Student: The target is a transcriptional regulator from Xanthomonadaceae, or possibly one domain of it. What is its binding site like?

Target sequence: MTVRDLSVIKGLDPKTIEEALVVLRRESDRGAILVAIAILDSVFAGRLEQLLSHGNSDARSRLLTRSFNSFASKVDVAYCIGMIPKLLYQDIRLLNKLRNQCAHEWGDFRVTQQIVDAYIEPMGMKHALDAANEVNPILFPPGCPPRQILISTLAALITFANLFKPLPRAAVTESTGVDG

Starting minibinder, 63 residues: MKMFKILMKNEKLKKRGIEIFEEHNGDDSSEDEKESRKEAADELAALIQELMELEEEEEEEEQ

Predicted structure:
């Protein structure tokens, strides 16, 4: 049995991320949320596929398409095995709740300040953007539309989630005095 | 959002972002978690602030 070094697990190509950020700016509010989820799903599916390198491709494919087929399950598993930091995991769960909100609305979904307050404002990434904006208020000028808040926060989530290198849990959690 | 393109091309800032997340990858529910999340947000804010300054510099050079 081969122990895989998690630190070599790679995210999506930077050019793919840049293209995704362009797409976000062009989408409807609903479309931007769905695109963000699709990109994050690809990031975590790719990481899980790299981790699950042992065995044949059929067994790995069945696991990823049947056992870990939902975005939520991929994110939960990735967090539990140290492939997502806590701050981003919590923010991505909020994003997934927002996606579910979008899915239950018929017609033209528009992000409102109420939606920003409920789903975006609690995000750790949003707090970071706000703190940076207090020093230099270019990112969120007074009266900033909720759509601009949404798009900027999604861009940050995608960029930082793809940037993160998974931590090797055995190496990071070295225990003193463990017999083993 | 030019600052995220700048981040993806800057190895020093990418490394800083990774370190922030590594430093604050703590337990799930405690007062220490609330403080650690705030510290992570503050450190990310400093990184984002630097990216915003670099974005402004690029915009001035294009003019």
């Amino acid at each position: 049995m081969t122990v895989r070094d998690l630190s070599v697990i790679k995210g999506l190509d930077p050019k793919t991320i840049e293209e995704a950020l362009v797409v976000l700016r062009r989408e409807s509010d609903r479309g931007a949320i769905l695109v963000a989820i699709a990109i994050l799903d690809s990031v975590f599916a790719g990481r899980l596929e790299q981790l699950l390198s042992h065995g044949n491709s059929d067994a790995r494919s069945r696991l990823l398409t049947r056992s870990f087929n939902s975005f939520a399950s991929k994110v939960d598993v990735a967090y539990c095995i140290g492939m997502i930091p806590k701050l981003l995991y919590q923010d991505i769960r909020l994003l997934n709740k927002l996606r579910n909100q979008c899915a239950h609305e018929w017609g033209d979904f528009r992000v409102t300040q109420q939606i920003v307050d409920a789903y975006i404002e609690p995000m750790g990434m949003k707090h970071a953007l706000d703190a940076a904006n207090e020093v230099n208020p270019i990112l969120f000028p007074p009266g900033c539309p909720p759509r601009q808040i949404l798009i900027s926060t999604l861009a940050a989530l995608i960029t930082f989630a793809n940037l993160f290198k998974p931590l090797p849990r055995a190496a990071v959690t070295e225990s003193t005095g463990v017999d083993g | 959002m030019k600052m995220f393109k700048i981040l993806m091309k800057n190895e020093k800032l990418k490394k800083r972002g990774i370190e922030i997340f590594e430093e604050h990858n703590g337990d799930d529910s405690s007062e220490d978690e609330k403080e650690s999340r705030k510290e992570a947000a503050d450190e990310l804010a400093a990184l984002i602030q630097e990216l915003m300054e670099l974005e402004e510099e690029e915009e001035e050079e294009e003019q």

Tutor: The site is mostly helical, mixing hydrophobic residues such as Ala128, Phe160 and Phe164 with polar ones such as Glu18, Lys86 and Gln90. The binder meets it with three helices and adjoining loops. None of these designs has been made or assayed, so structures and outcomes alike are predictions.

Student: What does I48V do in the first round?

Tutor: It is predicted to impair binding severely. Ile48, in the binder's third helix, rests against target Ala128, Leu129 and Ala132, whereas the valine variant cannot be placed reliably. Valine is one carbon smaller and may underfill that patch. The starting design remains the current lead.

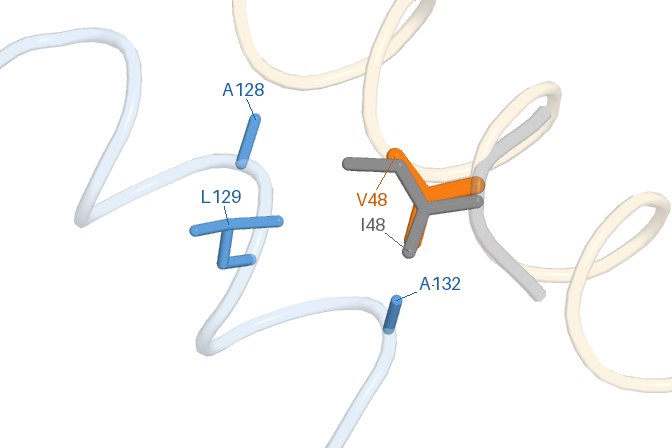
I48V near target Ala128, Leu129 and Ala132, with the old side chain gray, the new one orange and target residues blue. Dashes in these pictures mark polar contacts in a single prediction; the text goes by what most predictions agree on, which may be fewer bonds.

Student: What about E22Y, N25D and D28T together?

Tutor: They are expected to reduce affinity and are dropped. Binder Glu22, in the second helix, touches target Leu167. In the following loop, Asn25 hydrogen-bonds to target Lys86's backbone, while Asp28 forms a salt bridge with Lys86 and a hydrogen bond with target Tyr79. The variant's placement is uncertain, and no single edit can be blamed.

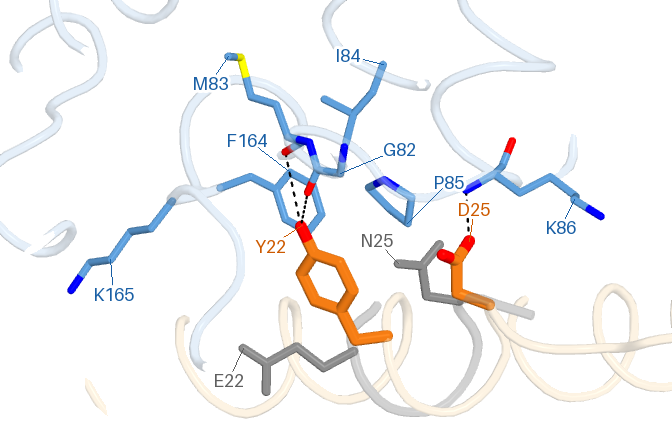
E22Y and N25D, with target Pro85, Lys86 and Phe164.

Student: And D28I with L44W?

Tutor: This pair is expected to hurt badly, so neither stays. Isoleucine cannot reproduce binder Asp28's salt bridge, and tryptophan may crowd target Met125, Ala128 and Phe160, where the third helix's Leu44 sits. Without a dependable model of the complex, either explanation is tentative.

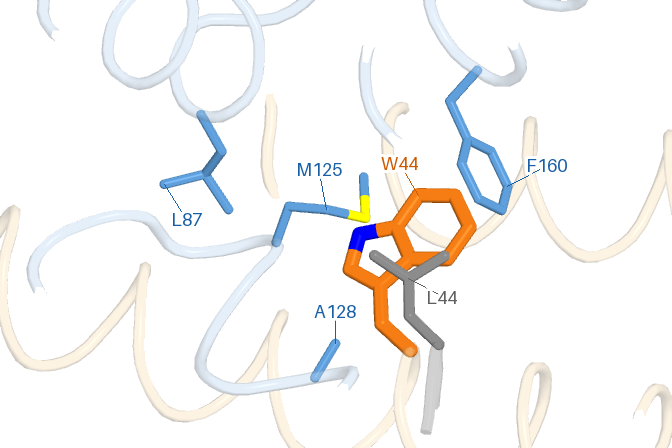
L44W beside target Leu87, Met125, Ala128 and Phe160.

Student: How do E33A and A45G fare?

Tutor: They are predicted to boost binding greatly, and this design becomes the current lead. Both lie in the third helix. Ala33 gives up Glu33's bonds to target Lys86 and Gln90. Ala45 rests against target Ala128 and Ala131, while Gly45 only grazes them and Ala132. Binder Phe4 also shifts toward target Pro14, Ile17 and Glu18. Removing a methyl group might let the helix settle better, but the contacts do not clearly explain the gain, and neither edit is isolated.

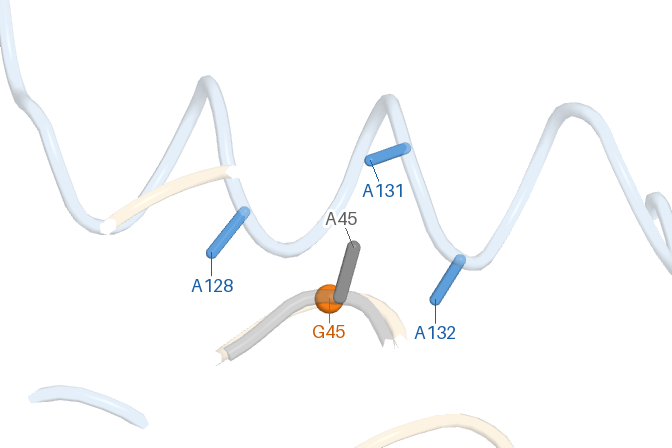
A45G facing target Ala128, Ala131 and Ala132.

Student: What happens with F21L?

Tutor: It is expected to enhance affinity and joins the current lead. In the second helix, Leu21 keeps phenylalanine's contacts with target Pro85, Leu88 and Phe164, but here loses Leu87 and Phe160. Binder Phe4 returns to target Ala155 and Ala156. A smaller hydrophobic side chain may fit this patch more comfortably.

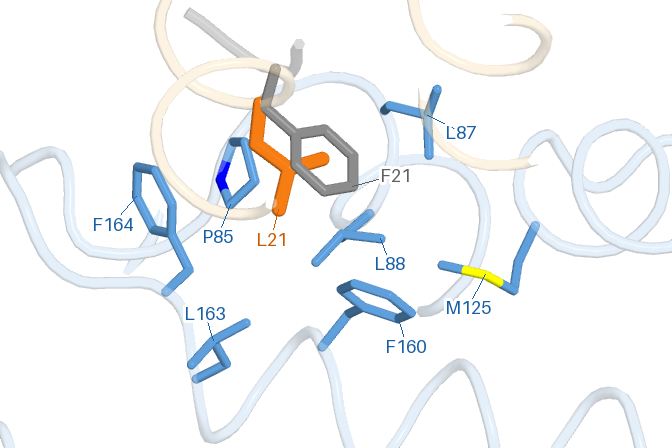
F21L among target Pro85, Leu88, Phe160 and Phe164.

Student: What comes of K5E and R37F?

Tutor: The variant is predicted to bind far more weakly and is set aside. Binder Lys5, in the first helix, lies against target Glu18, which a glutamate could repel. Binder Arg37, in the third, hydrogen-bonds to target Gln90, as a phenylalanine side chain cannot. The new contacts are too uncertain to read.

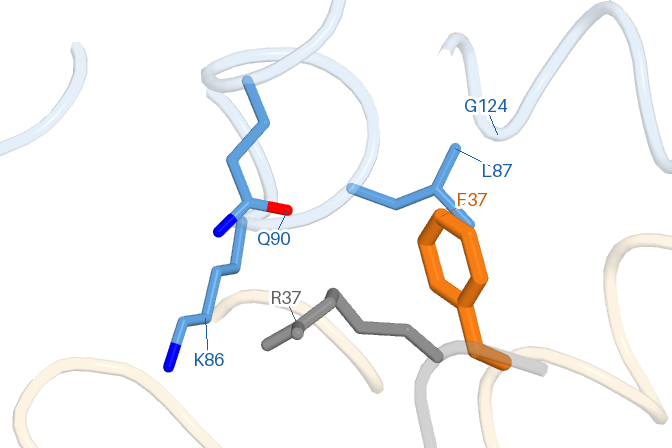
R37F overlaid on the earlier design's pose, near target Lys86, Leu87 and Gln90.

Student: And D28E alone?

Tutor: Predicted binding is about the same, so Asp28 stays. In the current lead it makes a backbone hydrogen bond with target Lys86, which Glu28 merely brushes. That particular bond appears dispensable.

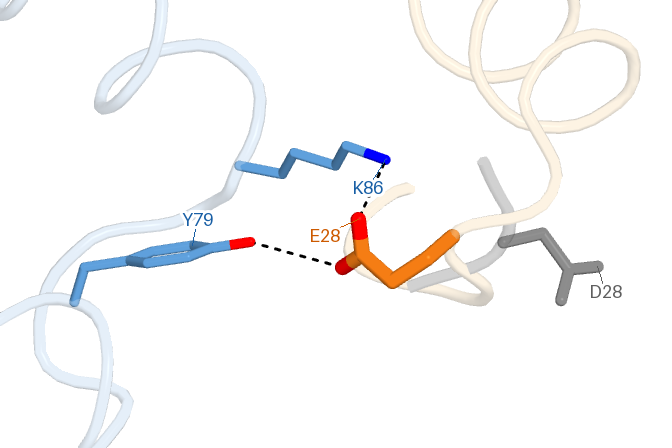
D28E beside target Tyr79 and Lys86.

Student: How about N25L with R37K?

Tutor: Together they are predicted to diminish binding sharply, and both are discarded. Binder Leu25 still touches target Pro85 but loses asparagine's hydrogen bond to the Lys86 backbone. Binder Lys37 keeps the bond to target Gln90 and meets Leu87. The lost loop bond is a plausible cause, though the edits are not separated.

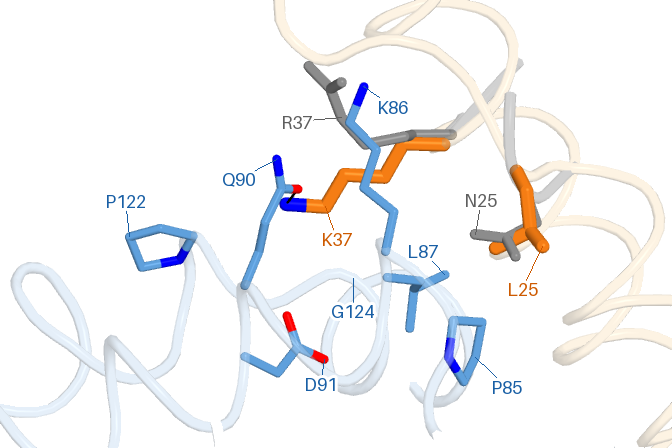
R37K and N25L, with target Pro85, Lys86, Leu87 and Gln90.

Student: What do A40L and G45Y do?

Tutor: They are expected to reduce affinity greatly, leaving the current lead unchanged. Binder Ala40 skims target Leu87, and Gly45 skims the target's alanine patch. No trustworthy arrangement emerges for the variant, perhaps because larger side chains push the third helix away.

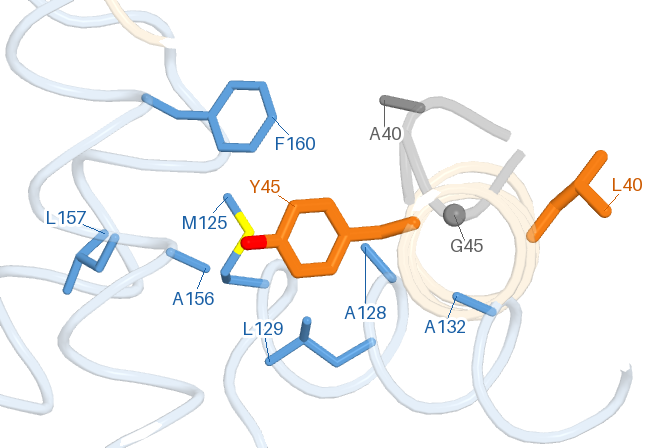
G45Y and A40L overlaid on the earlier design's pose, with target Met125, Ala128, Ala132 and Phe160.

Student: And the round with I18V?

Tutor: Affinity is expected to stay about level, and Ile18 remains. Either side chain reaches from the second helix to target Leu163 and Phe164, suggesting that the extra carbon matters little here.

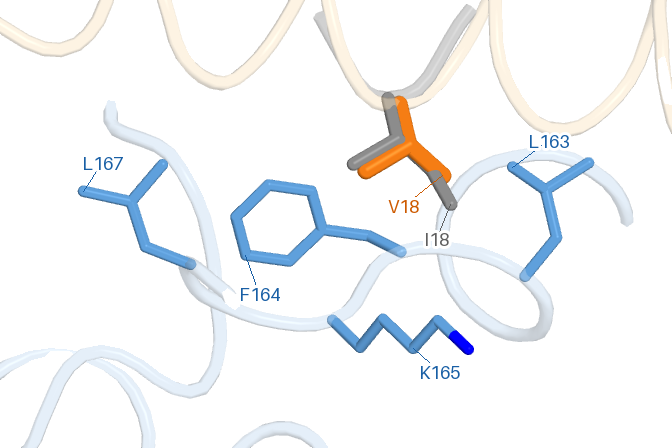
I18V near target Leu163, Phe164, Lys165 and Leu167.

Student: What about A33V and L44F?

Tutor: They are predicted to impair binding heavily and are not kept. Binder Ala33 has no consistent partner, while Leu44 lies against target Phe160. The variant's position is unresolved. Both aromatic replacements at 44 accompany large losses, hinting at limited room, although each comes with another edit.

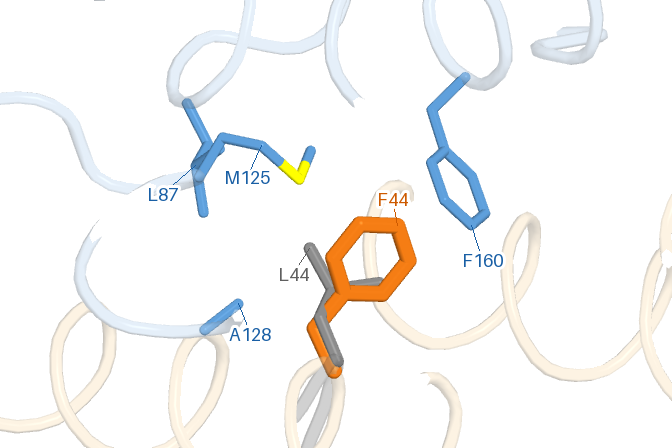
L44F beside target Leu87, Met125, Ala128 and Phe160.

Student: How do K14Q, E22D and R37N turn out?

Tutor: They are expected to help, and all three enter the current lead. In the second helix, Gln14 retains lysine's contact with target Leu163, while Asp22 keeps target Phe164 and Leu167 and adds a salt bridge to Arg169. Binder Asn37 preserves the hydrogen bond to target Gln90 and nestles against Lys86 and Leu87, removing a positive charge near Lys86. Binder His24 and Gly26 gain backbone hydrogen bonds with target Lys86 and Tyr79, respectively. Better charge matching may explain the gain, but the credit belongs to the set.

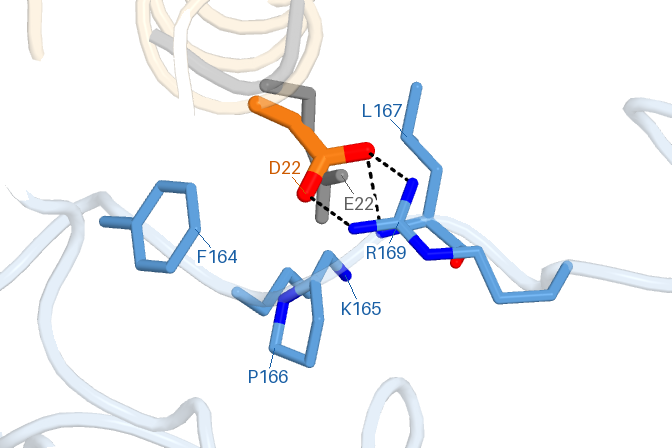
E22D with target Phe164, Leu167 and Arg169.

Student: What follows from K9R and K15Q?

Tutor: Little change in binding is predicted, so both lysines stay. Binder position 9 loses a faint contact with target Glu18, and position 15 gains one with Leu167. Both seem peripheral.

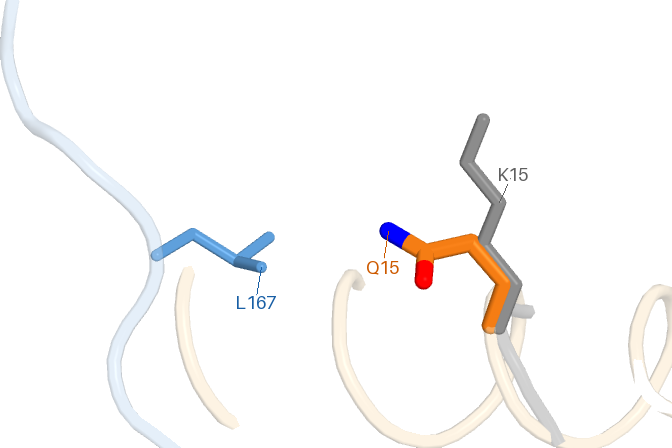
K15Q near target Leu167.

Student: And M8L?

Tutor: The variant is predicted to bind about as tightly, and Met8 is retained. From the first helix, methionine reaches target Pro14, Ile17 and Glu18. Leucine meets only Ile17, which apparently suffices, while binder Met1 picks up target Leu139.

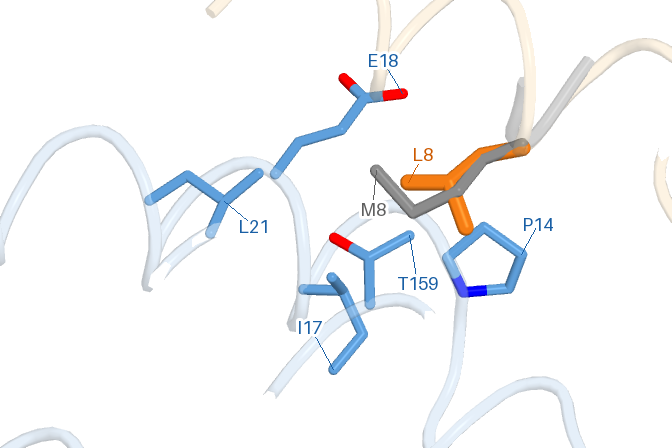
M8L beside target Pro14, Ile17 and Glu18.

Student: How does the round with F4M and A41L go?

Tutor: The pair is predicted to diminish binding steeply, and neither edit is kept. Binder Phe4, in the first helix, sits among target Leu21, Ala155, Ala156 and Thr159, while binder Ala41, in the third, lies against target His127 and Ala128. Methionine may fill the ring's space poorly, or leucine may be too bulky at 41, but the variant cannot be positioned well enough to tell.

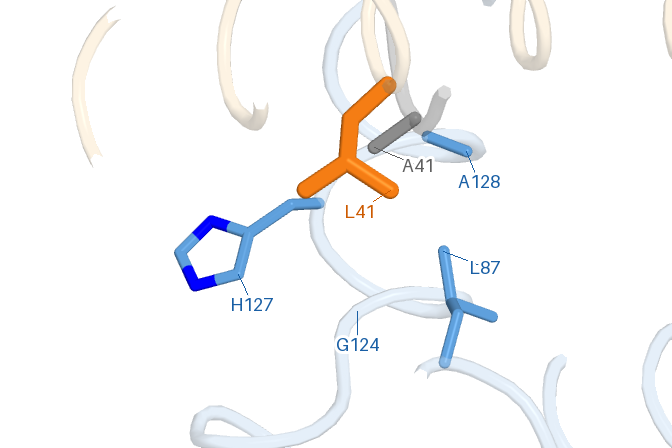
A41L near target Leu87, Gly124, His127 and Ala128.

Student: What if M8L comes with G26V and Q49L?

Tutor: Expected affinity hardly moves, so the current lead stands. Binder Leu8 touches target Pro14 and Ile17, and Leu49 keeps glutamine's contacts with target Ala132 and Val135. Binder Val26 switches a backbone hydrogen bond from target Tyr79 to Lys86, while binder His24 and Ser36 lose their bonds to that lysine. These changes may offset one another.

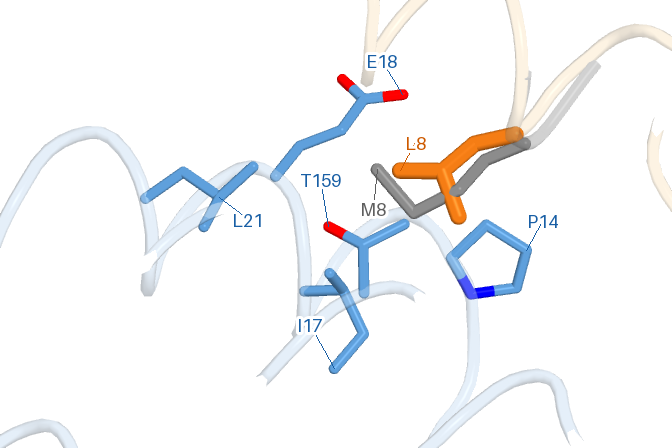
M8L with target Pro14, Ile17, Glu18 and Leu21.

Student: Which design is best overall?

Tutor: The one carrying K14Q, F21L, E22D, E33A, R37N and A45G. It is predicted to bind far more tightly than the starting design, and its interface is modelled with confidence.

Final sequence: MKMFKILMKNEKLQKRGIEILDEHNGDDSSEDAKESNKEAADELGALIQELMELEEEEEEEEQ

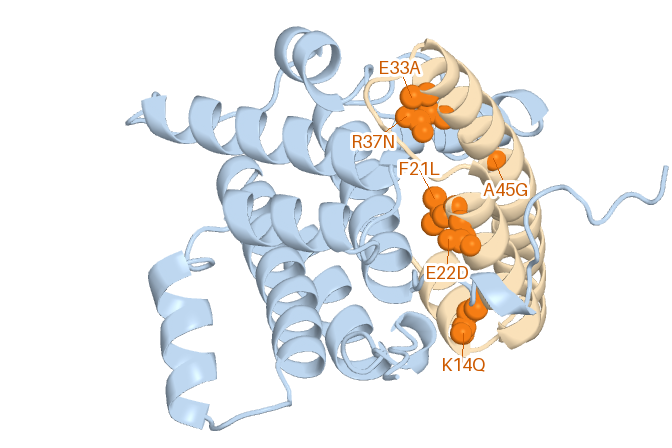
The whole final complex, with the target pale blue, the binder pale orange and the side chains that differ from the start as orange spheres.

Student: What does this target want from a binder?

Tutor: The predictions favor hydrophobic side chains of the right size on all three helices. Binder Phe4 covers the patch around target Ala155 and Ala156, binder Ile18 and Leu21 meet target Phe164, and binder Leu7, Leu44 and Leu47 gather around target Phe160. Leucine is preferred over phenylalanine at 21, and isoleucine strongly over valine at 48, whereas positions 8 and 18 tolerate conservative swaps.

The remaining preferences come from combined edits and are less certain. On the polar side, the predictions favor binder Asp22 facing target Arg169, binder Asn25 bonding to the backbone of target Lys86, and a neutral binder Asn37 bonding to target Gln90. Along the binder's third helix they favor small residues at 33, 40, 41 and 45. They argue against adding bulk there, putting an aromatic ring at 44, or placing a negative charge at 5 beside target Glu18.